# A minibinder at the helical face of a CSN8/PSMD8/EIF3K domain protein

The target was a eumetazoan CSN8/PSMD8/EIF3K domain-containing protein: MADIAEKPDFEELCIKCEQMELDGSASGEVYTQLLAVYLFQNDICNAKFLWKRTPDEIKLSTPELAKLWNVGCHIWKRDFVAVYNALKEEWSPSIQPIIAALTEKLQKRTFDLVVSNDTPLSEQKTWPN

The starting design was a 63-residue minibinder: SSAEIAIIAQIDRIIKEIIEVAEEIASAEDDDSRKELKEELAKMIRFFIKYIRQLVKMQEENQ

This is the structural model for those sequences.
């Protein structure tokens, strides 16, 4: 890959989505975008906390949010076959760019693990669910 | 107001989650697990403060 273009980081989208939640204007789409950004940032704590604080009515009315949560669970269990298969599914346009960036990031991280496997990437425990 | 009621309900949910994580910290069996839970708790508390500030703002606008 010779592409040296700036990597997306989605920080501005993250701030916007968090502000929308605080203003009481967050839809299921906003929660789904926010979860996608947290997964891309590898921010396990914020992703888990977001899921815990998402109102039940939004979880029930937003199947894509639950689908994305399952991707997060696969990531934290290090079941990368399941992650890769889930990421290949169709995703709404509002999160597809984030999903694409996450997929690329995970593929690069898996390669780095194989090439530099002198020490485990992390010895931290996976979170139980 | 209905917006205040919704924010109060979210604050209550967040408090319950904070208490649960605090209890997990107290019962953690190893230092690595306890450290991770403490980092999670810190992020939860920071976001909780944002909700409290939002509630105060709404109450000032309604009074």
């Amino acid at each position: 890959m010779a592409d040296i273009a700036e990597k997306p980081d989605f920080e501005e989208l993250c701030i916007k989505c968090e502000q929308m939640e605080l203003d009481g204007s967050a839809s299921g789409e906003v929660y789904t975008q926010l979860l996608a950004v947290y997964l891309f940032q590898n921010d396990i704590c914020n992703a888990k906390f977001l899921w815990k604080r998402t109102p039940d009515e939004i979880k029930l009315s937003t199947p894509e949010l639950a689908k994305l949560w399952n991707v997060g669970c696969h990531i934290w269990k290090r079941d990368f076959v399941a992650v890769y298969n889930a990421l290949k599914e169709e995703w709404s346009p509002s999160i597809q760019p984030i999903i694409a960036a996450l997929t690329e990031k995970l593929q690069k991280r898996t390669f780095d693990l194989v090439v530099s496997n002198d020490t485990p990437l992390s010895e931290q425990k996976t979170w139980p669910n | 107001s209905s917006a205040e009621i919704a924010i109060i309900a979210q604050i209550d949910r967040i408090i319950k989650e904070i208490i649960e994580v605090a209890e997990e910290i107290a019962s953690a069996e190893d230092d690595d697990s306890r450290k991770e839970l403490k980092e999670e708790l810190a992020k939860m508390i920071r976001f909780f403060i944002k909700y409290i500030r939002q509630l105060v703002k709404m109450q000032e606008e309604n009074q």

Binder helices 1 and 2 faced a mostly helical site, where target L22, C45 and F49 offered nonpolar surface among the charges of target E18, E21, K52 and R53. All structures and outcomes here are computed predictions, untested by experiment.

Each round modified the template, meaning the best design so far. Residues belong to the binder unless marked as the target's.

## Around target F49 and L22

Round 1 tried R13I+M44Q+Y51I. R13 had rested on target R53 and M44 on target F49, while Y51 touched target L22 and hydrogen-bonded to target E21. The change seemed to do nothing to predicted affinity. Each replacement kept its packing partner, and new contacts elsewhere, including a hydrogen bond from Q10 to target Y31, may have offset the lost tyrosine bond.

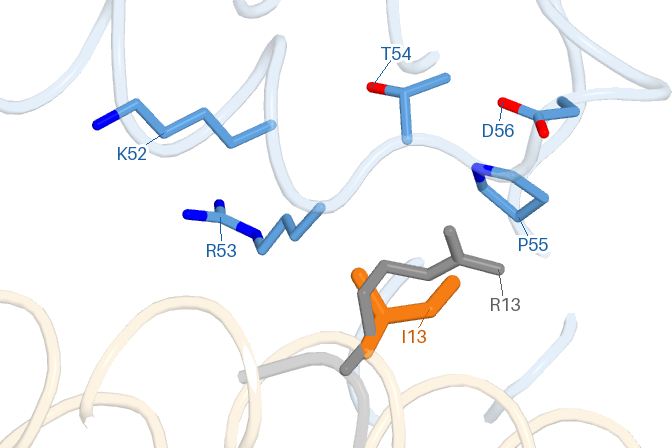
R13I, with the old side chain gray, the new one orange, and target K52, R53, T54, P55 and D56 blue. Here and below, any dashes link polar atoms that lie close in one sampled model; only those that persist from model to model count as bonds in the text.

Round 2 made F47A+K50F+Q54N. F47 had lain against target E18, E21, F49 and R53. K50 formed a salt bridge with target E18, and Q54 hydrogen-bonded to the backbone of target L22. The substitutions reduced predicted affinity. No reliable binding arrangement emerged, perhaps because a broad aromatic contact and polar links were disturbed together.

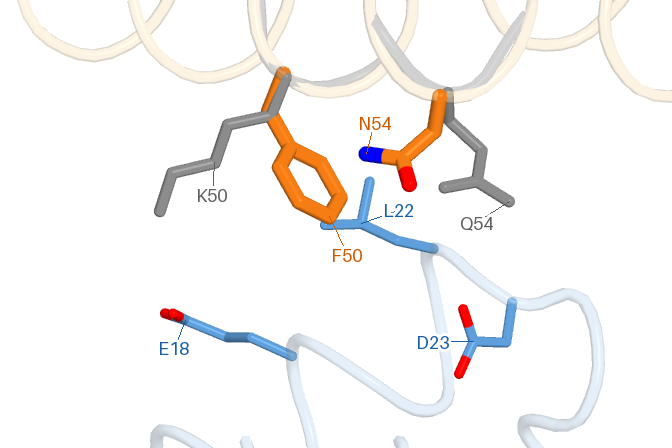
Q54N and K50F, overlaid on the template's pose, near target E18, L22 and D23.

Round 3, I14T+F47L, altered two residues touching target F49. Under this pair, computed affinity moved downward. The binder could not be placed with certainty, and the smaller side chains may have covered the target's ring less well.

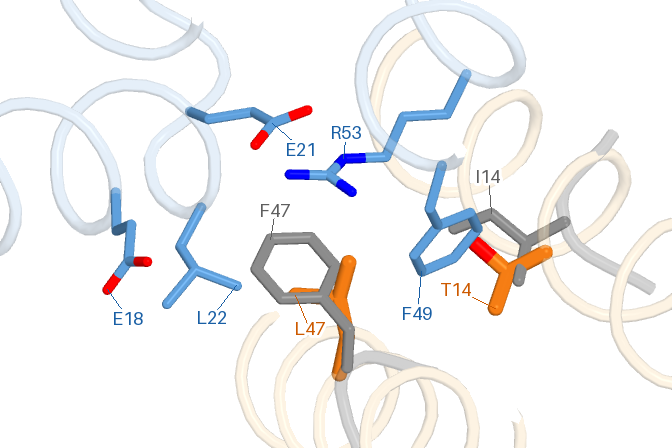
F47L and I14T beside target E18, E21, L22, F49 and R53.

Round 4 tested I14W+E40L. I14 had met target F49, while E40 touched target C45 and paired with target K52. The change seemed to hurt predicted binding. The pose became uncertain, possibly through crowding by tryptophan or removal of the salt bridge.

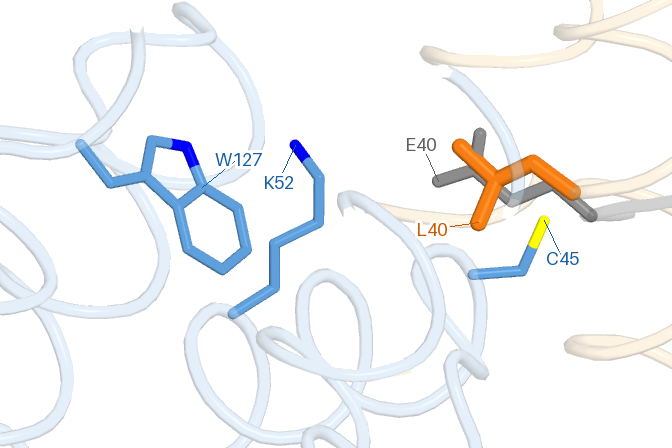
E40L near target C45, K52 and W127.

Round 5 introduced V21I+F47I+Y51L. V21 had only grazed target K52, whereas F47 and Y51 together spanned target E18, E21, L22, F49 and R53. The substitutions lowered modelled affinity. There was no dependable pose to inspect, but aliphatic side chains may have been poor stand-ins for the two rings.

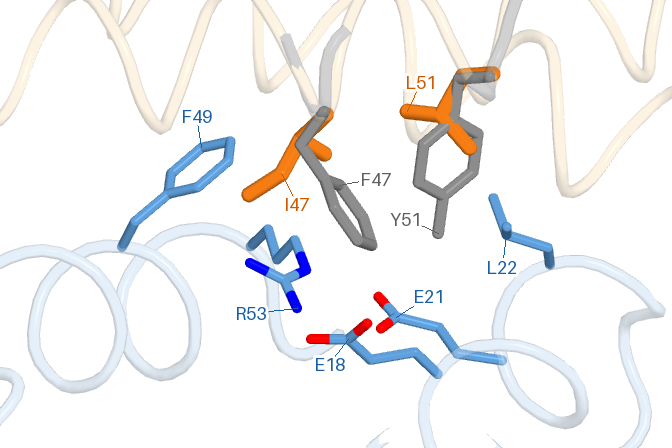
F47I and Y51L, overlaid on the template's pose, with target E18, E21, L22, F49 and R53.

## The edge at target C45 and the neighboring ring

Round 6 made S33R+K43Q. S33 had no lasting target contact, and K43 formed a salt bridge with target D43. Predicted affinity did not move appreciably. R33 found no steady partner and Q43 merely brushed target D43, C45 and N46, suggesting that the bridge contributed little.

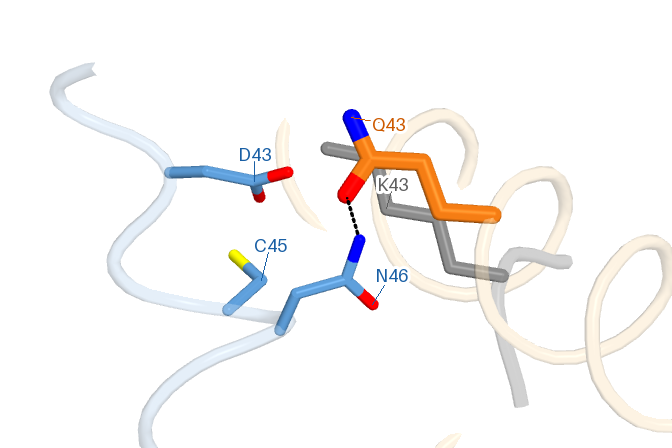
K43Q beside target D43, C45 and N46.

Round 7 returned to two partners of target F49 with I14T+F47I. In the prediction, the change seemed to hurt. The binder's placement was unresolved. Every variant lacking F47 had fared worse, which pointed to a need for its ring, although it was never replaced alone.

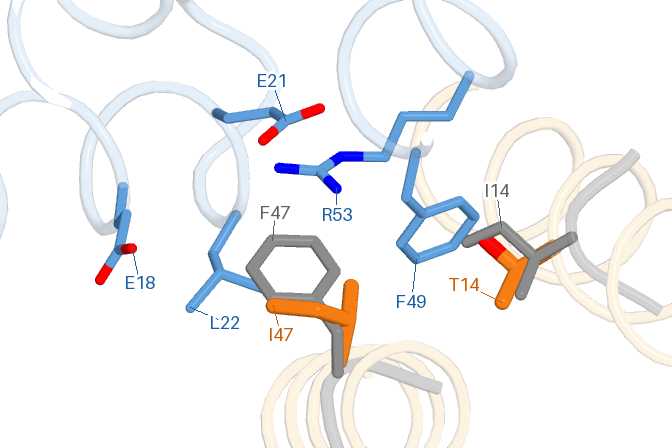
F47I and I14T facing target E18, E21, L22, F49 and R53.

Round 8 tried I14M+Q54A, where I14 had touched target F49 and Q54 had both contacted and hydrogen-bonded to target L22. The substitutions reduced expected affinity. No trustworthy pose resulted. Alanine's side chain cannot make that bond, and flexible methionine may have fitted less snugly.

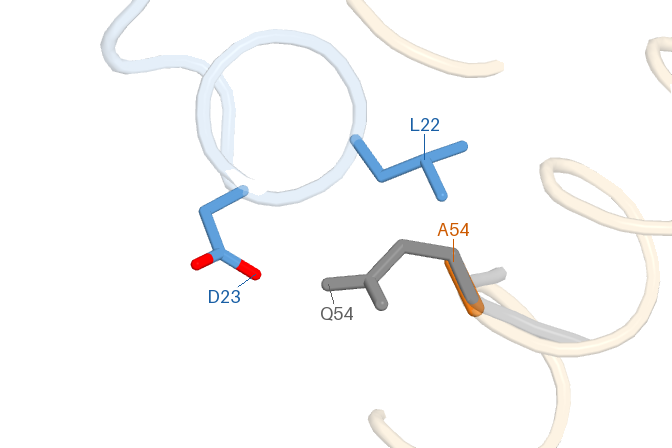
Q54A, overlaid on the template's pose, near target L22 and D23.

Round 9, I14V+K43Q, changed the contacts with target F49 and D43, respectively. Computed affinity stayed about level, leaving the starting design as the template. V14 lay against target F49 and R53, and Q43 against target C45. A smaller branched residue apparently sufficed at position 14.

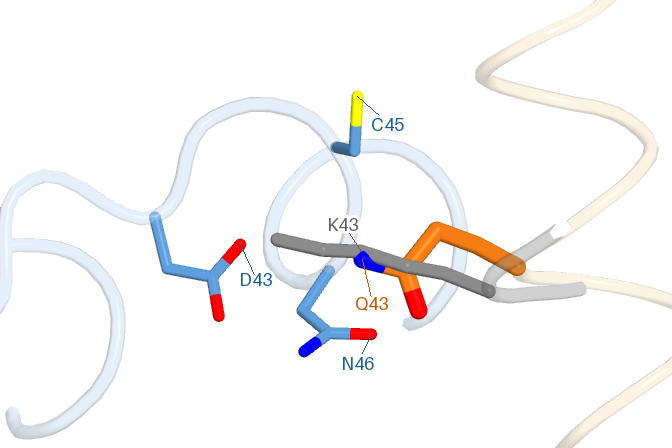
K43Q with target D43, C45 and N46.

## Helix 1 along target K52 and R53

Round 10 combined Q10L+D32A+K43T. Q10 had hydrogen-bonded to the backbone of target R53, D32 had no stable target partner, and K43 paired with target D43. The change seemed to help predicted binding, and this became the template. L10 leaned on target R53, A32 remained unengaged, and T43 skimmed target C45, N46 and F49. Leucine may suit the nonpolar stem of the target's arginine, though its effect was not isolated.

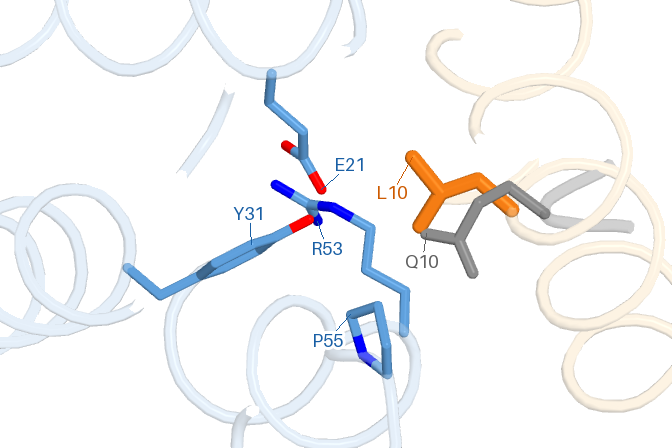
Q10L among target E21, Y31, R53 and P55.

Round 11 made I7V+M44L. I7 had contacted target L22 and G24, and M44 target F49. The substitutions enhanced predicted affinity and were kept. V7 still met target L22 and L44 target F49, while E17 gained a salt bridge to target K52 and contact with target F49. Y51 lost its bond to target E21, so the gain may reflect a resettling of the whole interface.

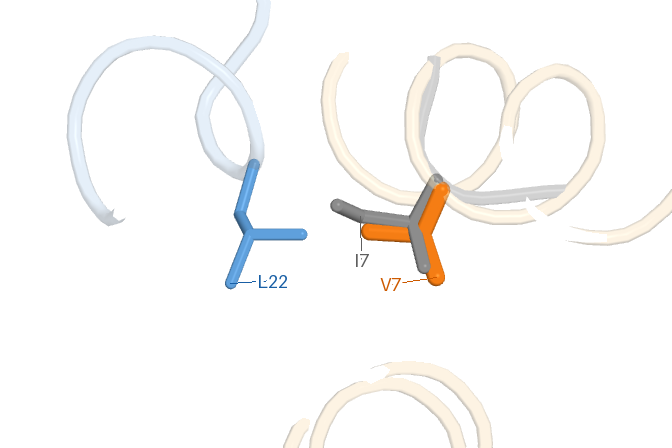
I7V beside target L22, with the old binder overlaid on the new pose.

Round 12 tested E17H+Q54I. E17 had lain against target F49 and paired with target K52, while Q54 touched target L22. Modelled affinity moved sharply downward. No clear pose remained. Losing the acid opposite the lysine is a plausible cause, but every variant replacing Q54 had also done worse.

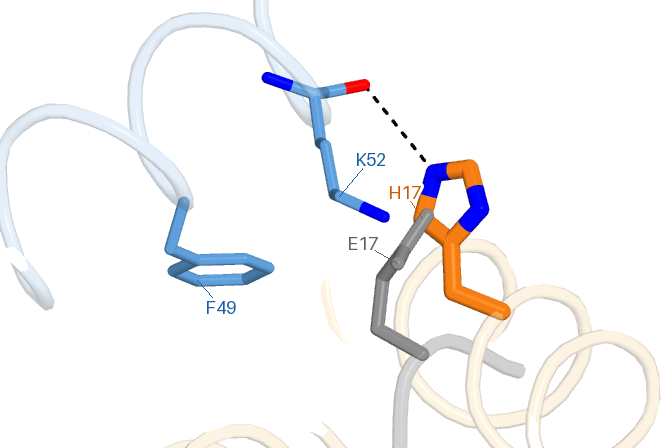
E17H near target F49 and K52.

Round 13 tried R13T+I14T, at residues resting on target R53 and F49, respectively. The change seemed to help predicted binding greatly, and both threonines joined the template. Their partners were unchanged, so the contacts do not explain the gain, though removing a positive charge beside target R53 may have eased repulsion. T14's presence here suggests that rounds 3 and 7 suffered from losing F47, or that threonine needed these new surroundings.

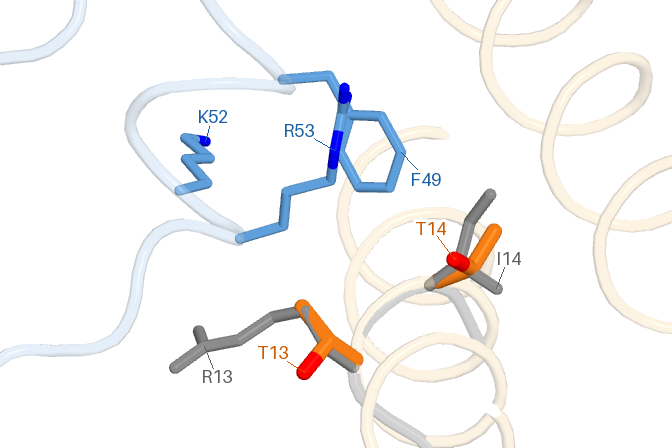
R13T and I14T near target F49, K52 and R53, with the old binder overlaid on the new pose.

Round 14 introduced L10S+T14R. L10 had sat against target E21 and R53, and T14 against target F49. The substitutions greatly reduced computed affinity. The binder had no convincing placement. Serine probably gave up leucine's packing, while arginine may have forced bulk and positive charge into an already basic patch.

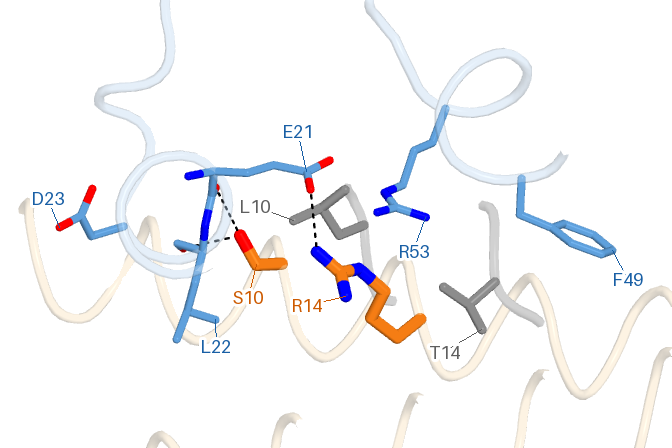
L10S and T14R with target E21, L22, D23, F49 and R53.

## The rims near target G24, C45 and K52

Round 15 made A6N+E20Q. A6 had just reached target G24, and E20 had no persistent target contact. Under this pair, predicted affinity moved upward, and both were carried forward. N6 hydrogen-bonded to the backbone of target E21 and L22, and L10 took over from V7 against target L22. The new bonds are the likeliest explanation, although Q20, still without a partner, also removed a charge.

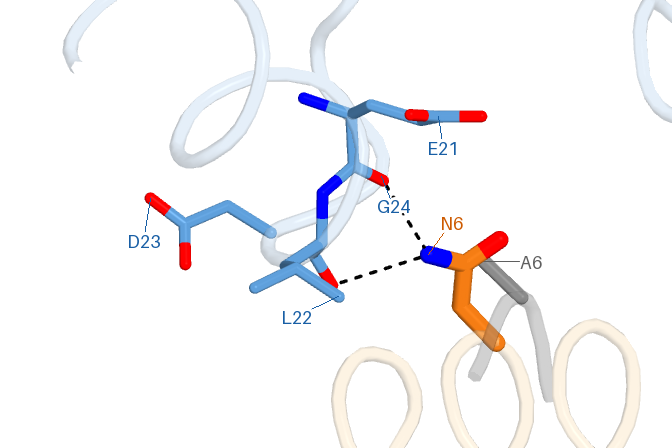
A6N beside target E21, L22, D23 and G24.

Round 16 tested E39F+L44V+R46A. L44 had pressed on target F49, while E39 and R46 lightly touched target C45 and N46, respectively. The change seemed to do nothing for modelled binding and was dropped. V44 still met target F49, F39 stayed marginal, and A46 made no steady contact. The packing that mattered was apparently preserved.

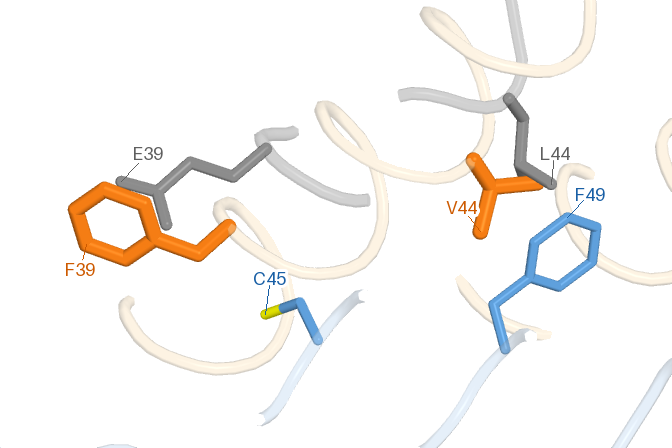
L44V and E39F near target C45 and F49.

Round 17 tried E17W+R46L. E17 had contacted target F49 and bridged to target K52, and R46 had grazed target N46. The substitutions were neutral with respect to predicted affinity, so the template stood. W17 lay along target K52, while L46 had no regular partner. Packing on the lysine may have compensated for the salt bridge, which makes the lost charge a doubtful sole explanation for round 12.

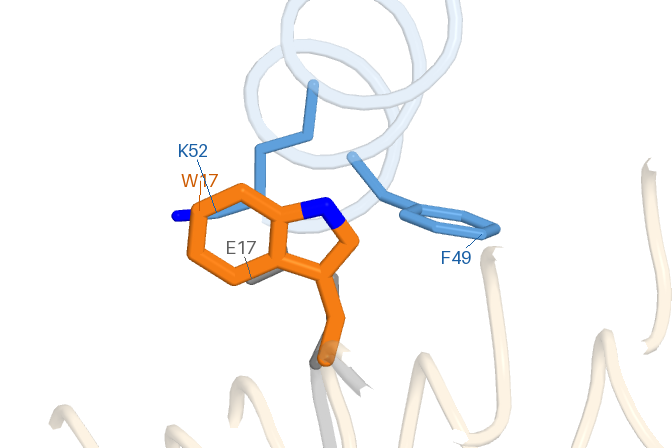
E17W beside target F49 and K52.

## The whole interface

The best design came from round 15 and carried A6N+I7V+Q10L+R13T+I14T+E20Q+D32A+K43T+M44L. Its interface was confidently modelled, and it was predicted to bind far better than the starting design.

Its sequence was: SSAEINVIALIDTTIKEIIQVAEEIASAEDDASRKELKEELATLIRFFIKYIRQLVKMQEENQ

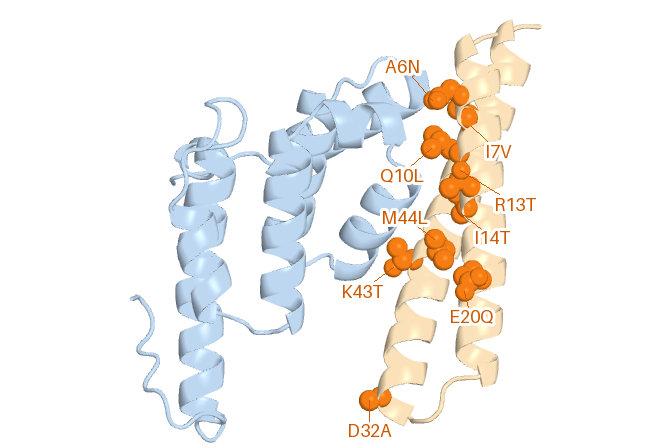
The final complex, with the target pale blue, the binder pale orange, and side chains that differ from the start as orange spheres.

The predictions favored surrounding target F49 with an aromatic F47, a compact branched residue at position 14 and leucine or valine at 44. Beside target R53, they favored nonpolar L10 and small, uncharged T13. Around target L22, the preferred design used N6 for backbone hydrogen bonds and Y51 and Q54 for packing. E17 and K50 complemented target K52 and E18, although tryptophan was tolerated at 17, and position 43 needed no charge.

Because substitutions always came in groups, these preferences remain inferences. With that caveat, the predictions argued against replacing F47 or Q54, shrinking L10 to serine, or putting a long or bulky side chain at position 14.